# Mutating a nanobody against a Shigella leucine-rich repeat protein

The target is a leucine-rich repeat domain-containing protein from Shigella.

Target sequence: MLPINNNFSLSQNSFYNTISGTYADYFSAWDKWEKQALPGEERDEAVSRLKECLINNSDELRLDRLNLSSLPDNLPAQITLLNVSYNQLTNLP

Starting nanobody (both chains are numbered sequentially): QVQLQESGGGLVQSGGSLRLSCAASRNIFDFYRMGWYRQAPGNQRELVASIAKSGRTQYVDSVKGRFTISRDIAENTVYLQMNSLNPEDTAVYYCKGKGRERGYSVEYWGKGTQVTVSS

Folding the sequences together gives this model.
């Protein structure tokens, strides 16, 4: 149970920082992958969807039509559906 | 329905400048990326420049340093400033909006505006 007092904002921020810290390796790897984007790749939108998927614990991840040449090594483990249609992928993980 | 309307095309001498406008019928932040494409006769459409919701821009190498994509959020308009034009820039220029509908990627196109650069 999260604490309830005038430090709730700090404790809630600490809770989100703990969740973010648990996800830190994902976010770090995804941000590095984004910086390696080739011209025309929309890795910035892909990372936004990856983060949304992880934070919301979504079971679907749609990375279609983003001109991707690769996927990052770490996809959210809870997904059961991955849509990567209309990209330029040579290998899937 | 989404509509994109380009304007600002025309005839210009080599070395000149033009500014293209793309007015959107909805908030441009509904698109995760907007951009300009061009198509010369006999060629496929190619990306010229794009701007993400975050403001991050991309350019094809042939226009870097000469073209600038920008936006005016209050006017729901995306611009392409084209400087130092040369005849190879002659094409129909199309505005494109890339959005997301219930998780699906969707694309919207304008009807295009002609740019002609004379030598």
């Amino acid at each position: 149970m999260l604490p309830i007092n005038n430090n709730f904002s700090l404790s809630q921020n600490s809770f989100y920082n703990t969740i973010s810290g648990t996800y830190a390796d994902y976010f770090s790897a995804w941000d590095k992958w984004e910086k390696q984007a080739l011209p025309g790749e929309e890795r910035d939108e892909a990372v936004s969807r990856l983060k949304e998927c992880l934070i919301n614990n979504s079971d679907e991840l749609r990375l279609d039509r983003l001109n991707l040449s690769s996927l990052p090594d770490n996809l959210p483990a809870q997904i059961t559906l991955l849509n990567v249609s209309y990209n330029q992928l040579t290998n899937l993980p | 329905q989404v509509q994109l309307q380009e304007s600002g095309g025309g005839l210009v001498q080599s070395g000149g400048s033009l500014r293209l406008s793309c007015a959107a019928s909805r908030n441009i932040f509904d698109f995760y990326r907007m951009g300009w494409y061009r198509q010369a006769p006999g060629n496929q459409r190619e990306l010229v420049a794009s701007i993400a919701k975050s403001g991050r821009t991309q350019y094809v190498d042939s226009v870097k340093g000469r073209f600038t994509i920008s936006r005016d959020i209050a006017e729901n308009t995306v611009y392409l400033q084209m400087n130092s034009l040369n005849p190879e820039d002659t094409a129909v220029y199309y505005c494109k909006g890339k959005g997301r509908e219930r998780g699906y990627s969707v694309e919207y196109w304008g009807k295009g505006t002609q740019v002609t650069v004379s030598s």

Every structure and binding outcome here is a computed prediction, with no measurement behind it.

## Design 1: A to R at position 52

The starting nanobody, our first lead, has no reliably modelled pose, so the contacts of its CDR2 residue A52 are unknown. For this binder, the mutation is predicted to be binding-neutral. The pose stays uncertain, and A52 is kept.

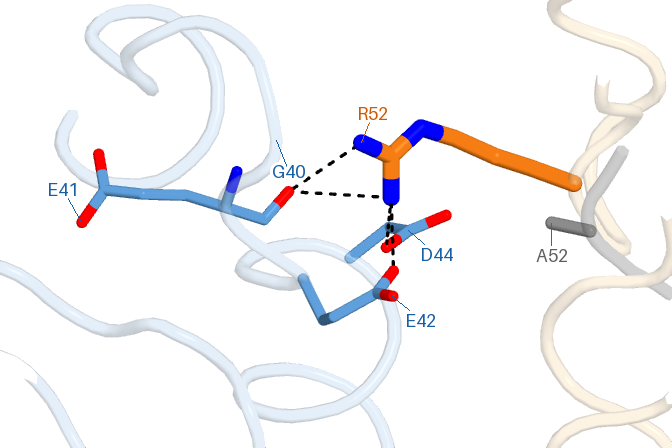
A to R at position 52 with target residues G40, E41, E42 and D44, showing the old side chain in gray, the new in orange and the target in blue. The close-ups each come from a single predicted structure, whose polar contacts are dashed; the discussion ignores those that don't recur across predictions.

## Design 2: R to A at position 100

R100, in CDR3, likewise has no known partners. Trimming it to alanine is a predicted loss for binding. Neither pose is dependable enough to explain why.

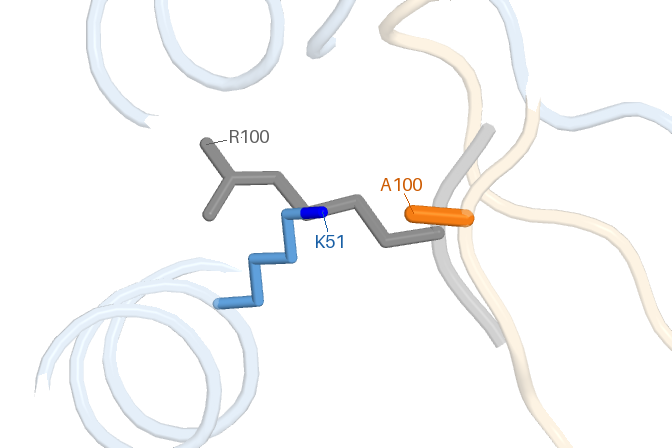
R to A at position 100 with target K51, the old binder overlaid on the new pose.

## Design 3: Y to S at position 104

Y104 is another CDR3 residue with unknown contacts. This variant is a stronger predicted binder and becomes the current lead. A credible pose emerges, with S104 hydrogen-bonding to target R62. A small polar side chain may fit where the ring could not.

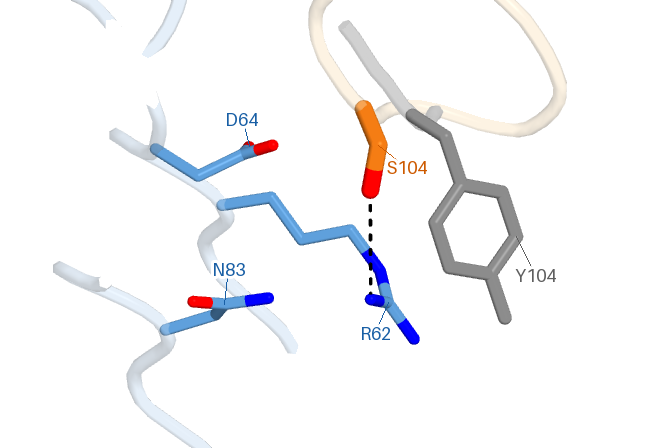
Y to S at position 104 with target R62, D64 and N83.

## Design 4: S to N at position 105

In CDR3, S105 hydrogen-bonds to target R49 and D64, the latter through backbone atoms, and rests against target D64 and R65. Compared with the current lead, the mutant is computed to bind far worse. Its pose is unreliable, perhaps because asparagine is too large for this close fit.

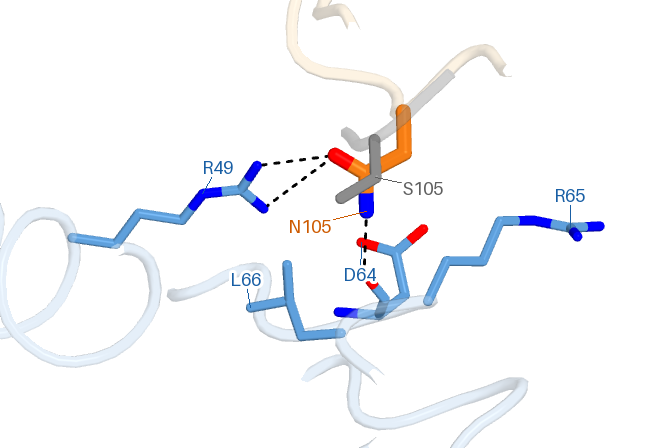
S to N at position 105 with target R49, D64, R65 and L66.

## Design 5: K to R at position 98

K98, in CDR3, lies against target E42, forms a salt bridge with it and hydrogen-bonds to the backbone of target R65. Swapped into the current lead, arginine does not appreciably alter predicted binding. It keeps those interactions while others shuffle nearby, so either positive side chain seems to serve. K98 stays.

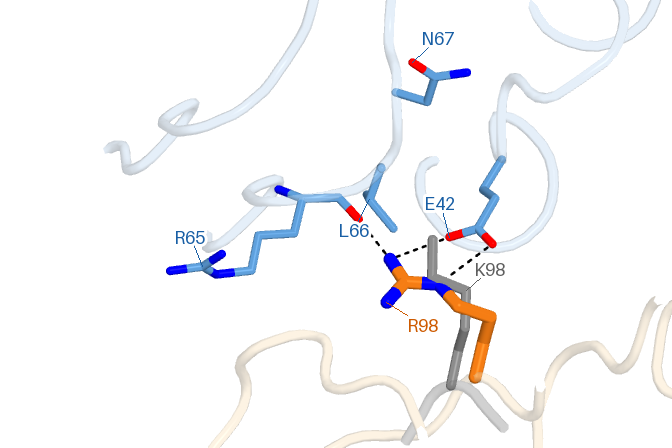
K to R at position 98 with target E42, R65, L66 and N67.

## Design 6: S to P at position 104

The binder's S104 hydrogen-bonds to target R62. Set against the current lead, the proline variant proves inferior in predicted binding. It cannot be placed reliably. Proline lacks the hydroxyl and restricts the backbone, and either could matter.

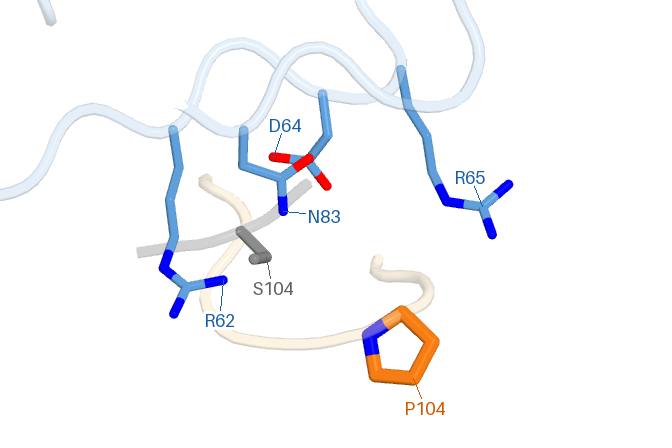
S to P at position 104 with target R62, D64, R65 and N83, the variant overlaid on the earlier pose.

## Design 7: R to F at position 33

R33, in CDR1, presses against target E42 and forms a salt bridge with target D44. For this binder, phenylalanine greatly hinders predicted binding. The pose becomes uncertain, plausibly because an uncharged ring is a poor partner for acidic side chains.

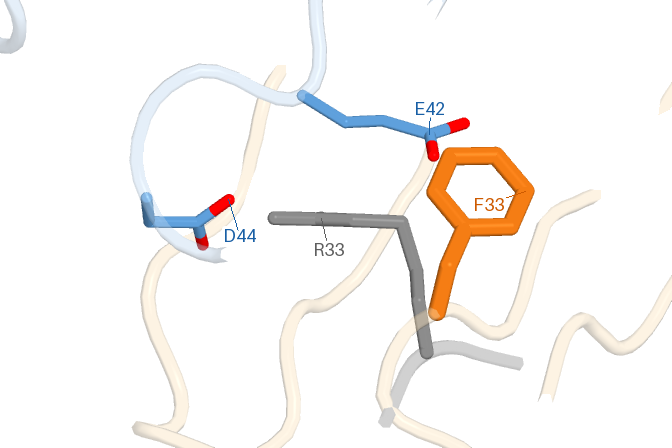
R to F at position 33 with target E42 and D44.

## Design 8: G to R at position 103

G103, in CDR3, only grazes target R49, R62 and D64. The mutation is a computed loss for binding. No dependable pose remains. Arginine may crowd the loop or be repelled by the target's arginines.

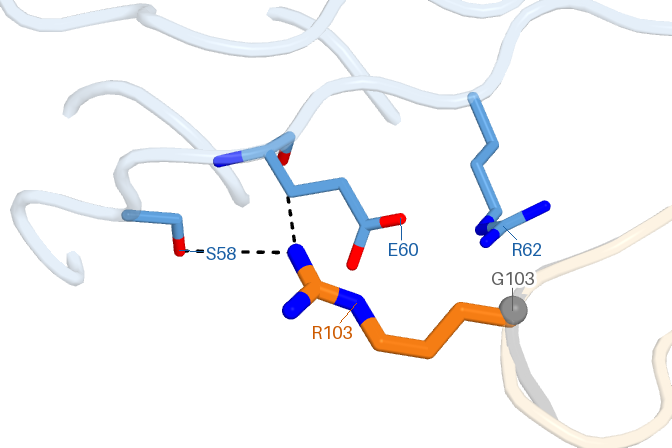
G to R at position 103 with target S58, E60 and R62.

## Design 9: S to R at position 105

The binder's S105 sits among target R49, D64 and R65. The arginine variant is a much weaker predicted binder than the current lead. Its placement is unclear, but as with asparagine, bulk is a likely problem, here with possible charge repulsion too.

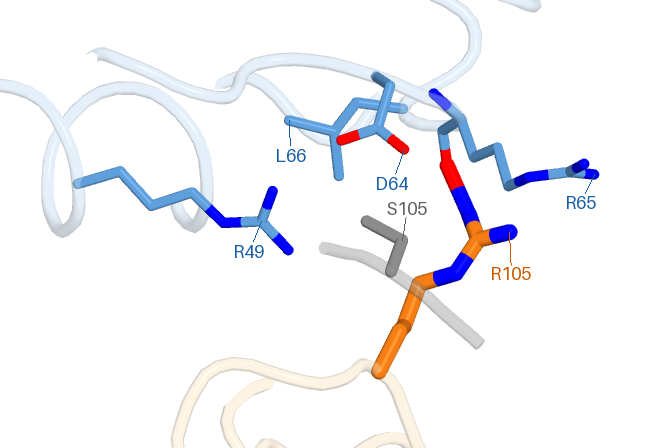
S to R at position 105 with target R49, D64, R65 and L66.

## Design 10: S to E at position 104

Glutamate replaces the binder serine that hydrogen-bonds to target R62. Against the current lead, predicted binding comes out worse. Although glutamate could in principle pair with R62, no convincing pose forms. Its length, or the nearby target D64, may count against it.

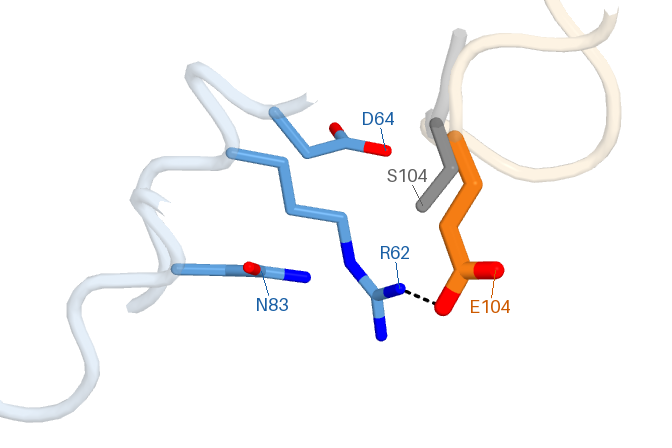
S to E at position 104 with target R62, D64 and N83.

## Design 11: S to D at position 105

Aspartate takes the place of the binder serine bonded to target R49 and D64. Swapped into the current lead, it impairs predicted binding, though less than asparagine or arginine does. The pose is again uncertain. Neutral, positive and negative replacements all fall short, suggesting that serine's size and hydroxyl are what count.

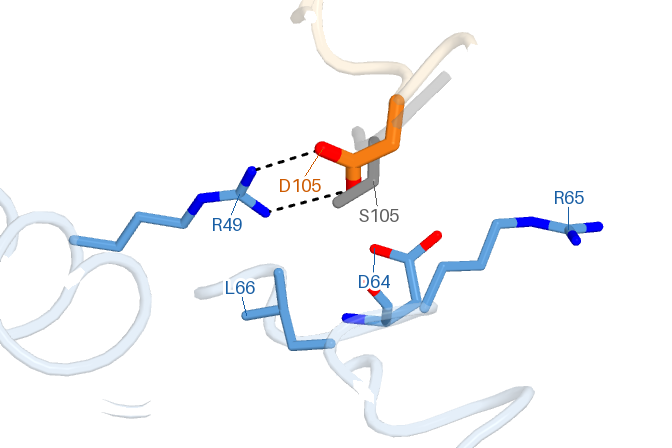
S to D at position 105 with target R49, D64, R65 and L66.

## Design 12: R to I at position 33

The binder's R33 touches target E42 and pairs with target D44. Set against the current lead, the isoleucine variant has inferior modelled binding. I33 still touches E42, but the salt bridge is gone, as is a hydrogen bond from binder Q58 to the backbone of target E41. Binder R100 gains a salt bridge with target E45, apparently without compensating. Together with phenylalanine, this suggests that position 33 needs its charge.

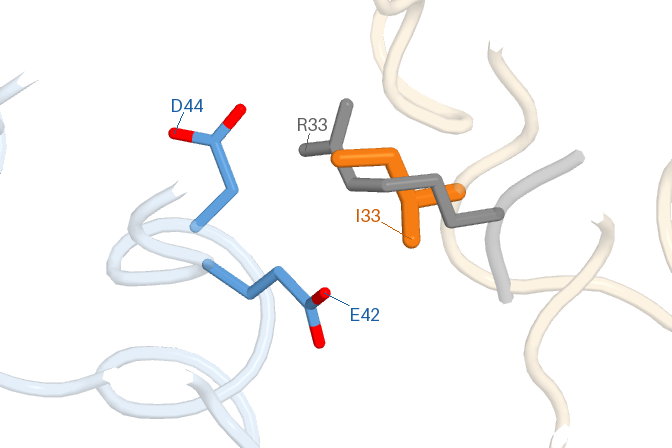
R to I at position 33 with target E42 and D44.

## Design 13: Y to G at position 32

Y32, in CDR1, hydrogen-bonds to target E42 and lies against target E45 and L66. For this binder, glycine severely hinders predicted binding. No trustworthy pose remains, probably because the ring's packing is lost and the loop is more flexible.

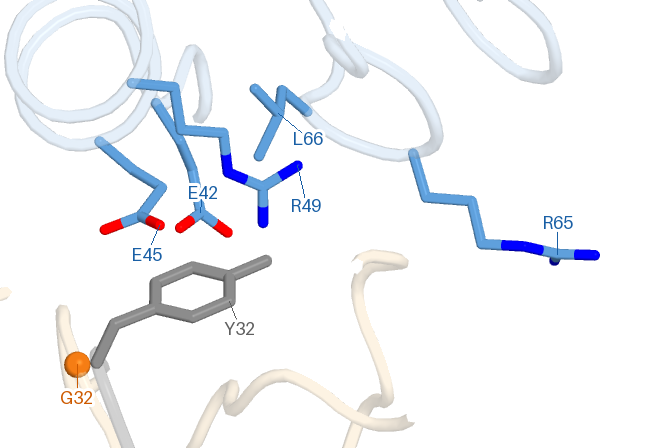
Y to G at position 32 with target E42, E45, R49, R65 and L66.

## Design 14: S to M at position 104

Methionine replaces the binder's hydrogen-bonding partner for target R62. This is a predicted loss for binding, and the pose is unresolved. With tyrosine, proline and glutamate also trailing serine, the position appears to prefer something small and polar.

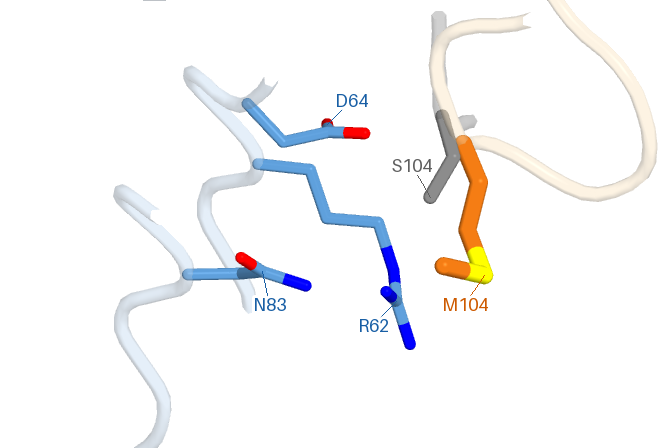
S to M at position 104 with target R62, D64 and N83.

## Design 15: Y to F at position 32

This mutation removes the binder hydroxyl that bonds to target E42, keeping the ring that meets target E45 and L66. The variant is a stronger predicted binder and becomes the current lead. F32 retains the packing, while the bond to E42 and the one from binder Q58 to target E41 disappear. The ring seems to be the essential part, though the contacts do not explain the gain.

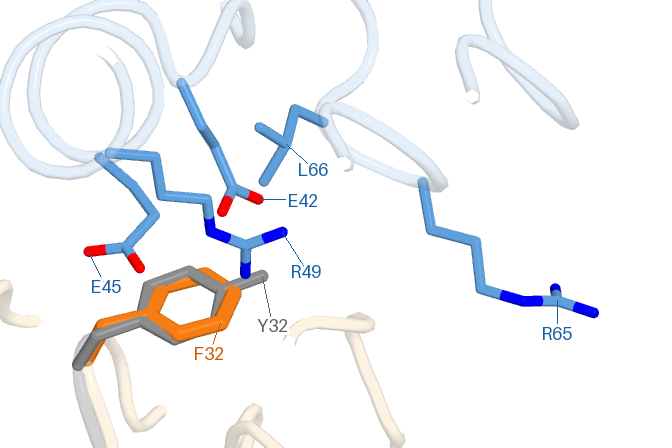
Y to F at position 32 with target E42, E45, R49, R65 and L66.

## Design 16: A to R at position 52

In the current lead, binder A52 only brushes target D44. With arginine, predicted binding is about equivalent. R52 forms a salt bridge with D44, and the pose shifts. Binder S54 reaches target E34, and binder F32 trades target L66 for D44 and S48, while binder R33 and K98 stop packing against target E42. The gains and losses may cancel, and A52 stays.

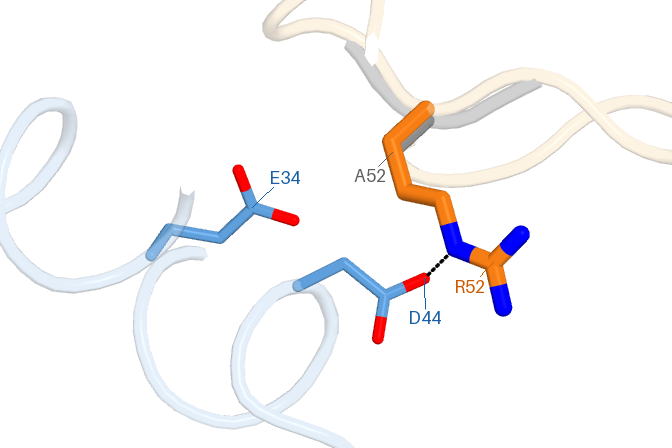
A to R at position 52 with target E34 and D44, the old binder overlaid on the new pose.

## Design 17: G to S at position 99

G99, in CDR3, makes no consistent contact with the target. Swapped into the current lead, serine boosts predicted binding and is carried forward. S99 has no lasting contact either, but binder Q58 regains its hydrogen bond to the backbone of target E41. Serine may act indirectly by steadying the loop.

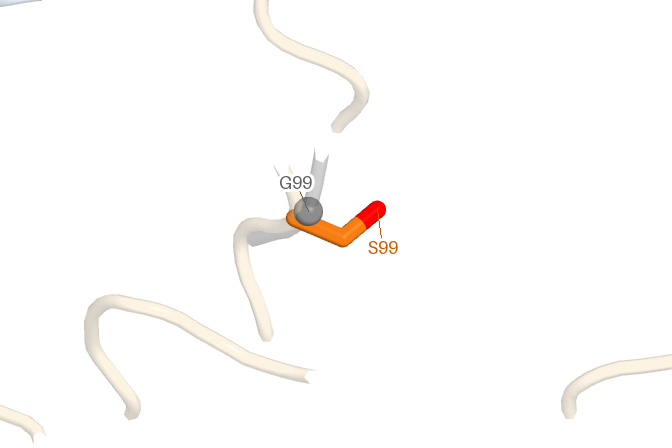
G to S at position 99, with no target residue close enough to draw.

## What this target wants from a binder

The best design combines Y to S at position 104, Y to F at position 32 and G to S at position 99. It is predicted to bind far better than the start, with moderate confidence in its interface.

Final sequence: QVQLQESGGGLVQSGGSLRLSCAASRNIFDFFRMGWYRQAPGNQRELVASIAKSGRTQYVDSVKGRFTISRDIAENTVYLQMNSLNPEDTAVYYCKGKSRERGSSVEYWGKGTQVTVSS

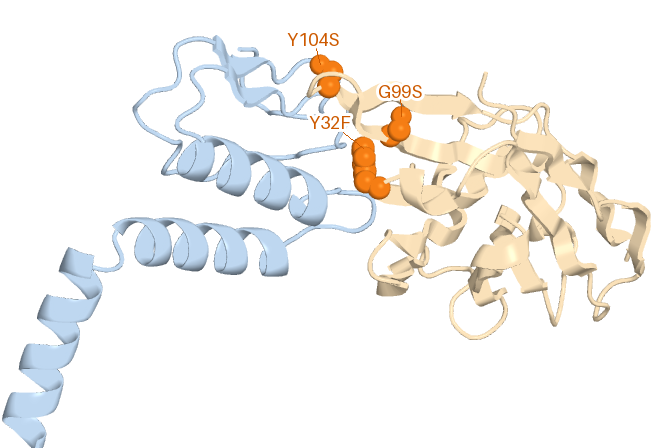
The final complex, with the target pale blue, the binder pale orange and side chains that differ from the start as orange spheres.

The predictions favor positive side chains facing the target's acidic residues. Binder R33 pairs with target E42 and D44, and lysine or arginine at position 98 pairs with target E42. Binder R100 reaches target E45 and E52, despite lying near the like-charged target R49. Binder R56 pairs with target E34, though that position is untested.

They also favor an aromatic ring at binder position 32, preferably phenylalanine, against target E45 and L66. CDR3 does best with small residues at positions 103 to 105: G103 bonds to target R49 through its backbone, and S105 fits among target R49, D64 and R65. Serine is preferred at binder positions 99 and 104, although neither is among the final interface's main contacts.

The changes to avoid, by these predictions, are enlarging binder positions 103 to 105, removing the ring at 32, and stripping the charge from 33 or 100.